# A helical minibinder against a Semaphorin-6D-like protein

The starting design was a 92-residue helical minibinder, modelled with its fourth and fifth helices lying across a patch of strands and loops on a Semaphorin-6D-like protein from Perciformes.

Target sequence: SKLSQIVVDVSAGPYKDRTVMFLGSDDGRVLKLLTSTHPNDNFGSKLLEDIHVYNPSKCNVQGQEDRRVLALELDKERHALFVAFSSCVIRVPLSRCSQHGACR

Starting binder: SESEYLEEILKILNKIRDADSEDEALDHVVEILIDVLGLDEKKVEKIKKKNPKFFKELLEIFQAALSLSPSEILDVMEIIKKQVKKAIKSLN

Predicted structure:
């Protein structure tokens, strides 16, 4: 698969001091990466999620399957990433509180 | 070759990481766009002047790109080239 879209959130996390990168693919996925912000970190990004965003029940309108992510739009007010495909737009929540604990 | 192309990209990405100021880092962003991606120098400089926020977003992408695999870095370079070309078209 090939990455086709990118958007970066430089004020992520509760202290707005994290950088998260979202990478959209031509097979309907979005990779969510936490990038390093510390100059002495030994390593690069950490893969947080591999999100299978393409939804056939919404996006396969004409019987043709086009899973390519065509656009990514970060909406921090709605706490969402909007992912555009040729036939649909899918909303991906940026974060959710755990059912087992308090929001952190 | 592809390996030489990737080497050139990584060299400039490391310059971005090692920059002493945002202005120095942004100069290296321009360096990638012109010298590696082959975009027109006058148009790139015009966008940088007219839309500095766009260039700050590019800087953030390039800084994060250091964490990616070689094939992912190449994909990101193609995405950025297309985004800058689109921004250049909107100047006209």
């Amino acid at each position: 698969s090939k990455l086709s879209q990118i958007v970066v959130d430089v004020s992520a996390g509760p202290y707005k001091d994290r950088t998260v990168m979202f990478l959209g693919s031509d097979d309907g996925r979005v990779l969510k990466l936490l990038t390093s912000t510390h100059p002495n970190d030994n390593f690069g990004s950490k893969l947080l999620e591999d999100i299978h965003v393409y939804n056939p029940s919404k996006c396969n309108v004409q019987g043709q399957e086009d899973r390519r992510v065509l656009a990514l739009e970060l909406d921090k007010e709605r706490h969402a990433l909007f992912v555009a495909f040729s036939s649909c737009v899918i909303r991906v929540p940026l974060s959710r509180c755990s059912q087992h604990g308090a929001c952190r | 070759s592809e390996s030489e192309y990737l080497e050139e990209i990584l060299k400039i990405l490391n310059k971005i990481r090692d920059a002493d100021s945002e202005d120095e880092a942004l100069d290296h962003v321009v360096e990638i766009l012109i010298d590696v991606l082959g975009l027109d120098e006058k148009k790139v400089e015009k966008i940088k002047k007219k839309n500095p926020k766009f260039f700050k977003e590019l800087l953030e992408i390039f800084q994060a790109a250091l964490s990616l695999s070689p094939s992912e870095i190449l994909d990101v370079m193609e995405i950025i080239k297309k985004q800058v070309k689109k921004a250049i078209k909107s100047l006209n």

Every structure and binding outcome here was computed, not measured.

On binder helix 4, E60 touched target V10, I61 lay against I6 and V8, A64 met M21 and T35, and S67 rested on G44 and S45. Binder L68, in the following loop, also reached M21. On helix 5, E72 and D75 engaged target L3, E78 formed a salt bridge with K2, V76 touched I6, and I79 covered S4 through I6.

## E72Q

Binder E72 rested against target L3. The E72Q mutant was predicted to bind more avidly than the starting design, and it became the parent sequence.

Glutamine kept the L3 contact, while the pose shifted and binder E60 moved from target V10 to T19. A neutral amide probably sat more comfortably beside leucine than a carboxylate had.

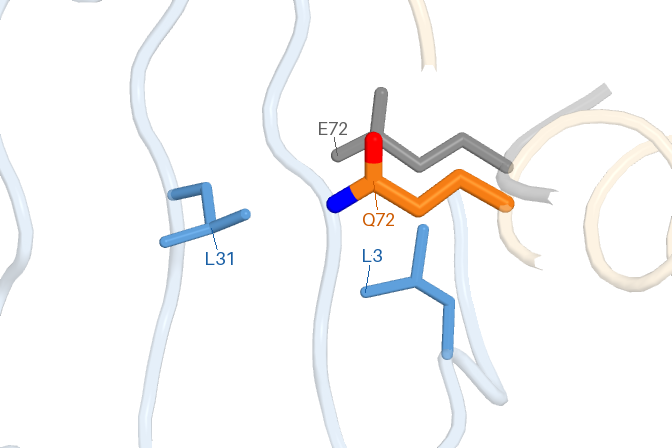
E72Q beside target L3 and L31, with the old side chain gray, the new one orange and target residues blue. Throughout, dashed lines are the polar contacts of just the one model drawn; some don't hold up in repeat predictions, and the text doesn't count them.

## S67Y

Binder S67 lay against target G44 and S45, hydrogen bonding to S45, including its backbone. Tyrosine here weakened predicted binding.

Y67 still touched both residues but made none of those hydrogen bonds, and binder I79 lost target I6. The ring presumably carried its hydroxyl too far out to replace serine's.

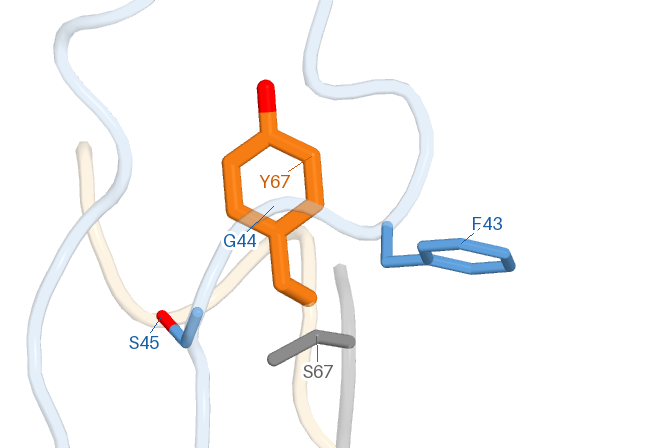
S67Y with target F43, G44 and S45.

## D75F

Binder D75 touched target K2 and L3 and hydrogen bonded to the L3 backbone. D75F lowered predicted affinity sharply.

The candidate could not be placed reliably on the target. A phenyl ring cannot replace aspartate as a hydrogen-bond acceptor, so helix 5 may have lost an anchor.

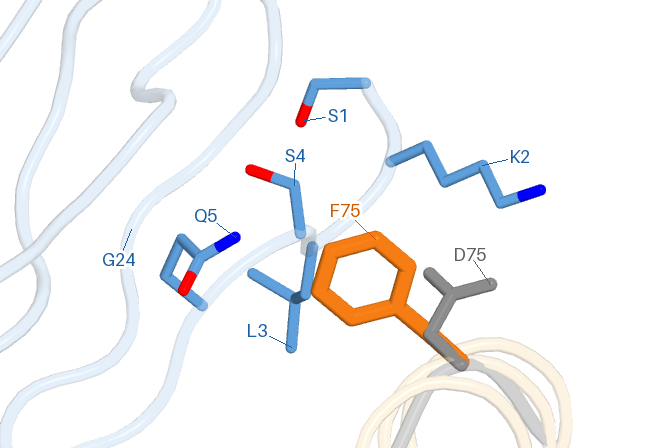
D75F overlaid on the parent pose, with target S1 through Q5 and G24.

## I61T

In the parent sequence, binder I61 contacted target I6, V8 and M21. Once I61T was introduced, the design became a much tighter binder in the prediction, and the substitution was carried forward.

Threonine touched only I6, while binder A64 picked up target V8 and E60 returned to V10. The smaller side chain may have let helix 4 settle better, though the contacts alone did not explain so large a gain.

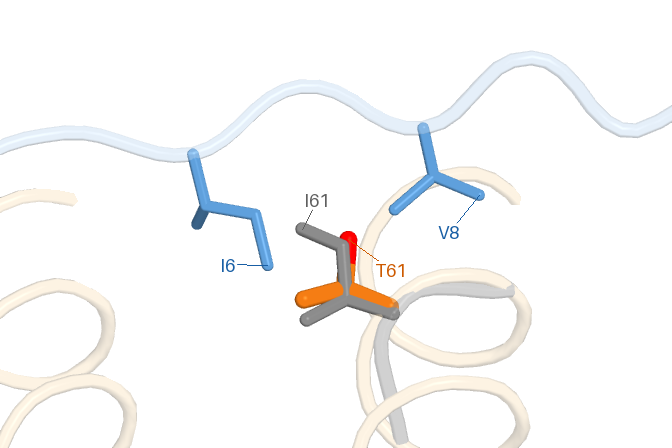
I61T in the new pose, with target I6 and V8.

## I34V, T61I and Q72K

Binder I34, on helix 2, had no persistent target contact, whereas T61 touched target I6 and Q72 touched L3. With I34V, T61I and Q72K together, the modelled association seemed to deteriorate severely.

No dependable pose emerged. Undoing the favorable threonine was a plausible cause, but the three effects could not be separated.

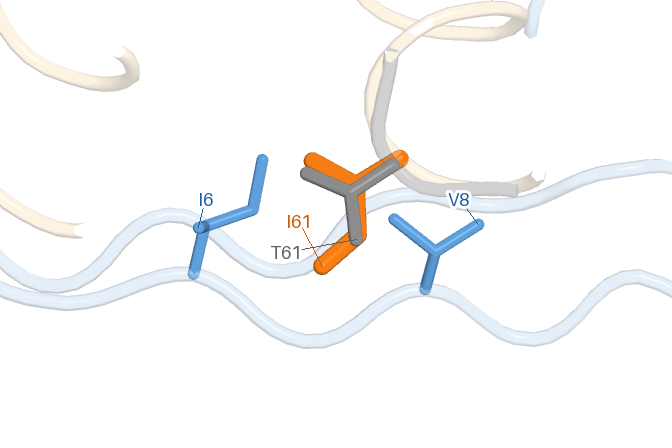
T61I overlaid on the parent pose, with target I6 and V8.

## Q63K

Binder Q63 sat on helix 4 without consistently touching the target. The Q63K variant lost predicted affinity.

Lysine found no lasting partner either, and the other contacts were unchanged, so they offered no explanation for the loss.

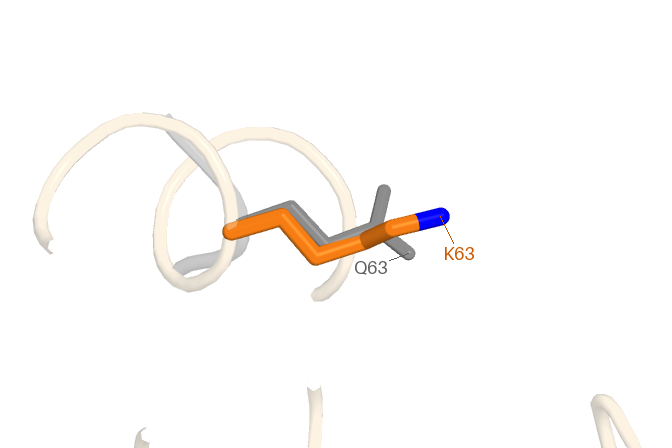
Q63K, with no target residue near enough to be drawn.

## I79L

Binder I79 lay along target L3, S4, Q5 and I6. The I79L mutant was expected to bind far less avidly than the parent sequence.

Its placement on the target was uncertain. Leucine matches isoleucine in size and is similarly hydrophobic, which suggested that this site was sensitive to side-chain shape.

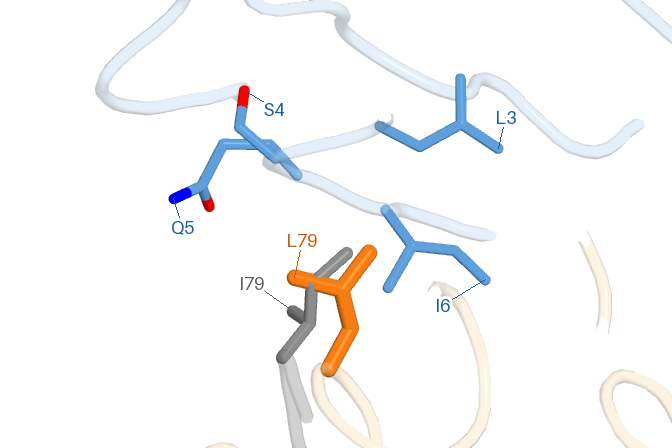
I79L with target L3, S4, Q5 and I6.

## A64M

Binder A64 touched target V8 and M21. Methionine here left predicted binding about as it was, and the parent sequence kept alanine.

In a shifted pose, M64 reached target M21, L33, L34 and T35, and binder L68 traded M21 for L23. However, binder T61 lost I6 and S67 lost a hydrogen bond to S45, so gains and losses may have cancelled.

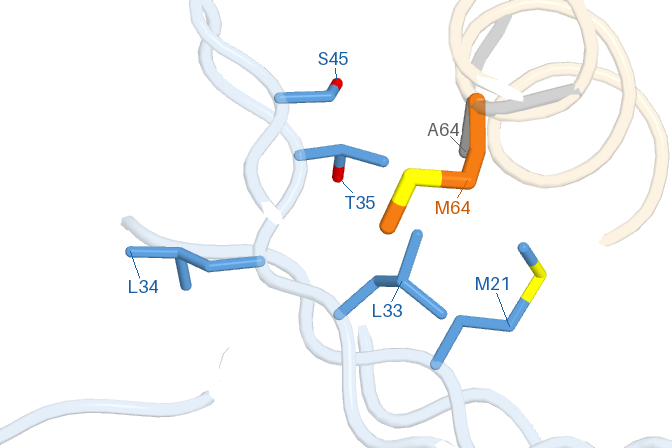
A64M in the new pose, with target M21, L33, L34, T35 and S45.

## E60M

Binder E60 leaned on target V10. E60M lowered computed affinity substantially.

Methionine touched the same valine, so the contacts did not account for the drop. The carboxylate may have contributed through solvation or longer-range electrostatics.

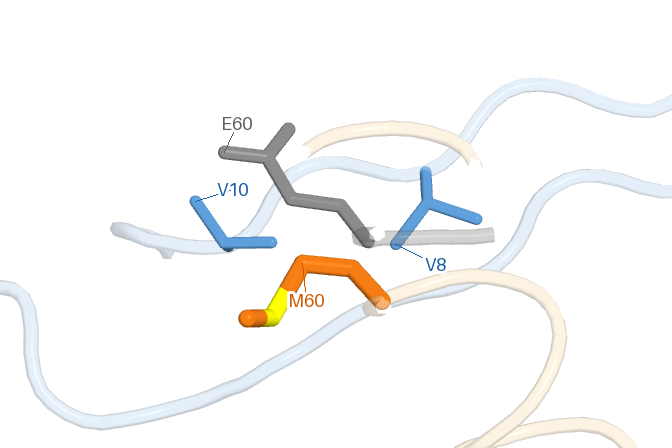
E60M with target V8 and V10.

## A64K

This candidate put lysine in place of binder A64, next to target V8 and M21. With that substitution, the design became a far weaker predicted binder.

There was no trustworthy pose to inspect. Burying a charge against those hydrophobic side chains would probably have been costly.

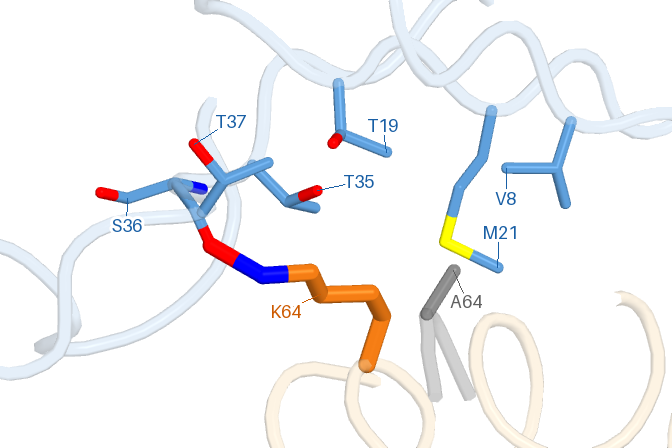
A64K with target V8, T19, M21, T35, S36 and T37.

## S67H, L68W and I79E

Binder S67 touched target G44 and hydrogen bonded to S45, L68 met M21, and I79 spanned L3 through I6. With S67H, L68W and I79E, the predicted association seemed to worsen greatly.

The binder found no convincing placement. Added bulk at the end of helix 4 or a charge beside target L3 and I6 could have contributed, but none of these substitutions was tried alone.

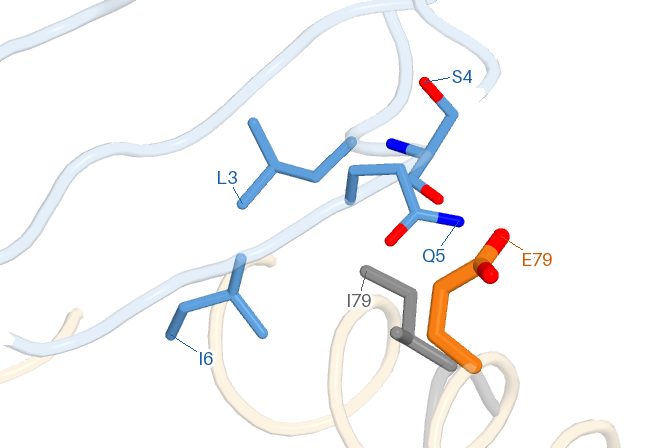
I79E overlaid on the parent pose, with target L3, S4, Q5 and I6.

## A64G

Glycine removed the methyl group of binder A64, a residue in contact with target V8 and M21. The A64G variant lost affinity in the model.

The pose shifted, and the G64 backbone hydrogen bonded to target S45, but neither it nor binder L68 now touched M21. The new bond apparently did not repay the lost packing, and glycine may also have loosened the helix.

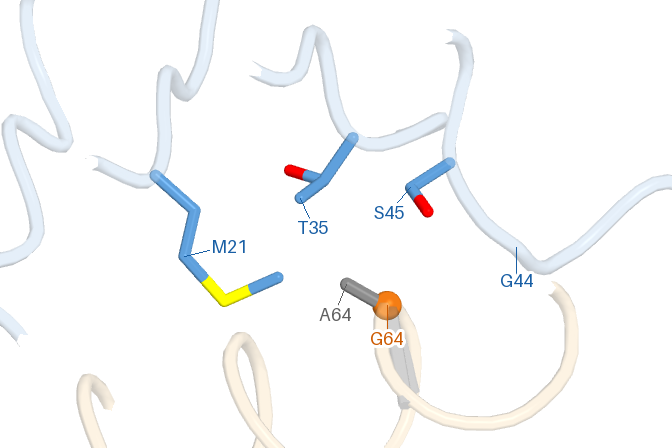
A64G in the new pose, with target M21, T35, G44 and S45.

## I79V

Valine trimmed one carbon from binder I79, which covered target L3 through I6. The mutant was predicted to bind much less avidly than the parent sequence.

V79 reached the same residues, but contacts elsewhere rearranged, with binder T61 losing target I6 and A64 losing M21. Together with the leucine result, this suggested that both the length and the branching of isoleucine helped seat the binder.

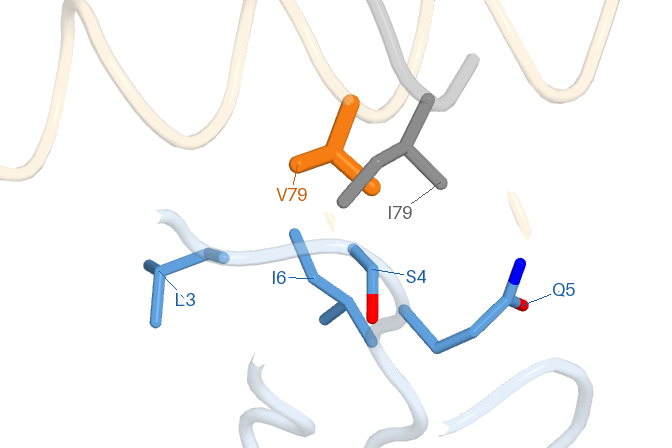
I79V with target L3, S4, Q5 and I6.

## A64T

Binder A64, beside target V8 and M21, was next changed to threonine. This substitution greatly weakened predicted binding.

T64 kept M21 but not V8, while binder L68 lost M21 and S67 lost a hydrogen bond to target S45. A polar side chain branched close to the backbone probably suited neither the helix nor this apolar patch.

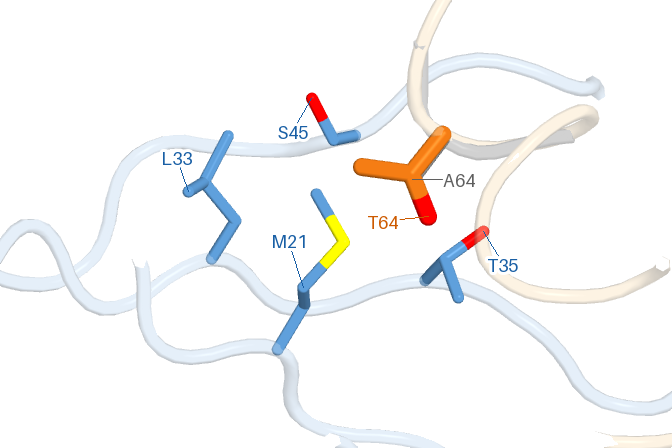
A64T in the new pose, with target M21, L33, T35 and S45.

## Q63K, A64M and K82R

Binder Q63 and K82 had no stable target contacts, while A64 touched target V8 and M21. Together, Q63K, A64M and K82R raised predicted affinity, and this candidate became the parent sequence.

The pose shifted, with M64 spreading over target T19, M21, L33, L34 and T35. Binder R82 and Q83 hydrogen bonded to the backbones of target S4 and I6, respectively, while K63 still had no partner. Those bonds made arginine a tempting explanation, since Q63K alone had been unfavorable and A64M neutral. But K82R was never isolated, so the credit belonged to the combination.

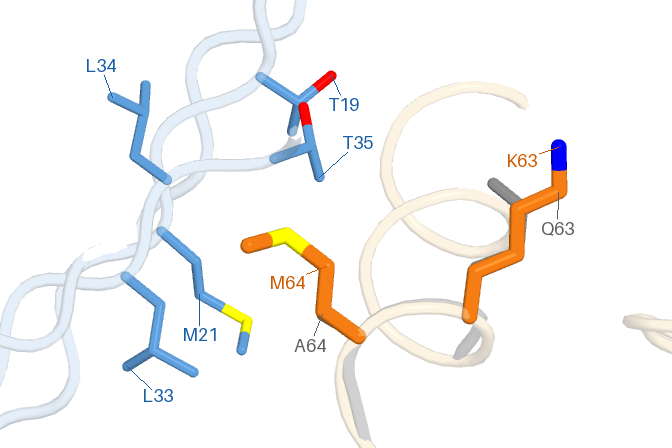
A64M and Q63K in the new pose, with target T19, M21, L33, L34 and T35.

## E60K, M64Q and V76A

Binder E60 now touched target V10 and T19, M64 covered the patch around M21 and L33, and V76 met I6. Once E60K, M64Q and V76A were introduced, the design was predicted to be a much weaker binder.

No reliable complex emerged. The charge reversal, the added polarity at 64 and the smaller side chain at 76 could each have played a part.

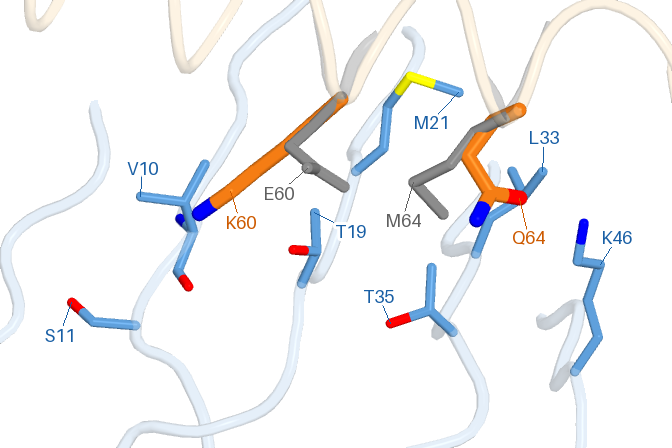
M64Q and E60K overlaid on the parent pose, with target V10, S11, T19, M21, L33, T35 and K46.

## M64V

Binder M64 contacted target T19, M21, L33, L34 and T35. With M64V, the modelled association seemed to deteriorate, and methionine stayed.

Valine retained only M21 and T35, although binder S67 gained target G44. The short, branched side chain probably could not span the patch.

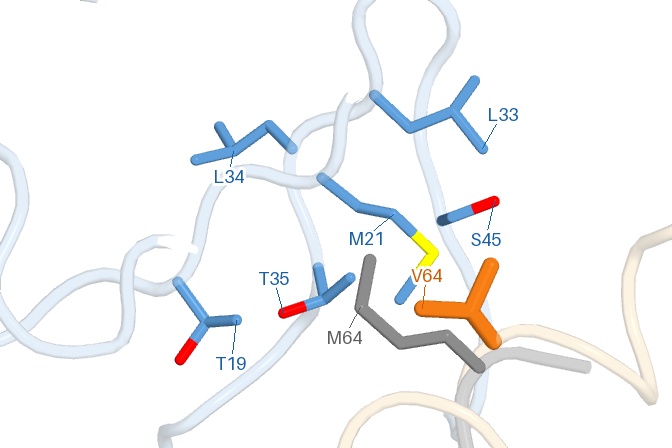
M64V with target T19, M21, L33, L34, T35 and S45.

## The resulting design and what the target wants

The best design carried I61T, Q63K, A64M, E72Q and K82R. It had a confidently modelled interface and was predicted to bind far better than the start.

Final binder: SESEYLEEILKILNKIRDADSEDEALDHVVEILIDVLGLDEKKVEKIKKKNPKFFKELLETFKMALSLSPSQILDVMEIIKRQVKKAIKSLN

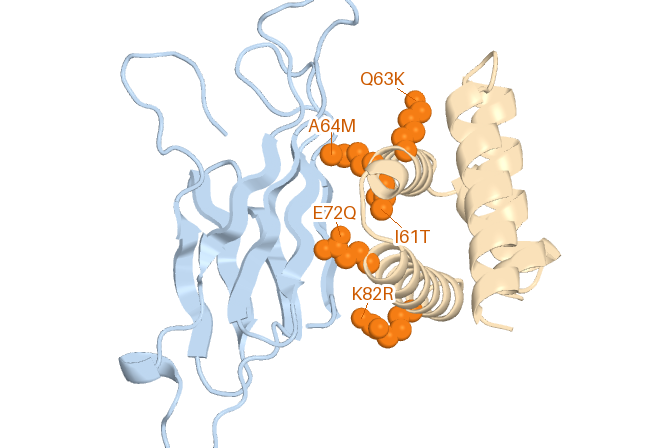
The whole final complex, with the target pale blue, the binder pale orange and side chains that differ from the start as orange spheres.

On binder helix 5, the predictions favored a close fit along target K2 through I6: isoleucine at 79, neutral glutamine at 72, and aspartate at 75 to bond with the L3 backbone. Binder V76 added packing and R82 and Q83 added hydrogen bonds to the target backbone, though none of these three was tested singly. On helix 4, they favored glutamate at 60, threonine over isoleucine at 61, and an unbranched apolar side chain at 64 facing target M21, either alanine or, in the best combination, methionine.

The changes they argued against were aromatic rings in place of the hydrogen-bonding residues at binder positions 67 and 75, methionine at 60, lysine at 63 on its own, and glycine, lysine, threonine or valine at 64. At 79, even leucine and valine carried a large predicted cost.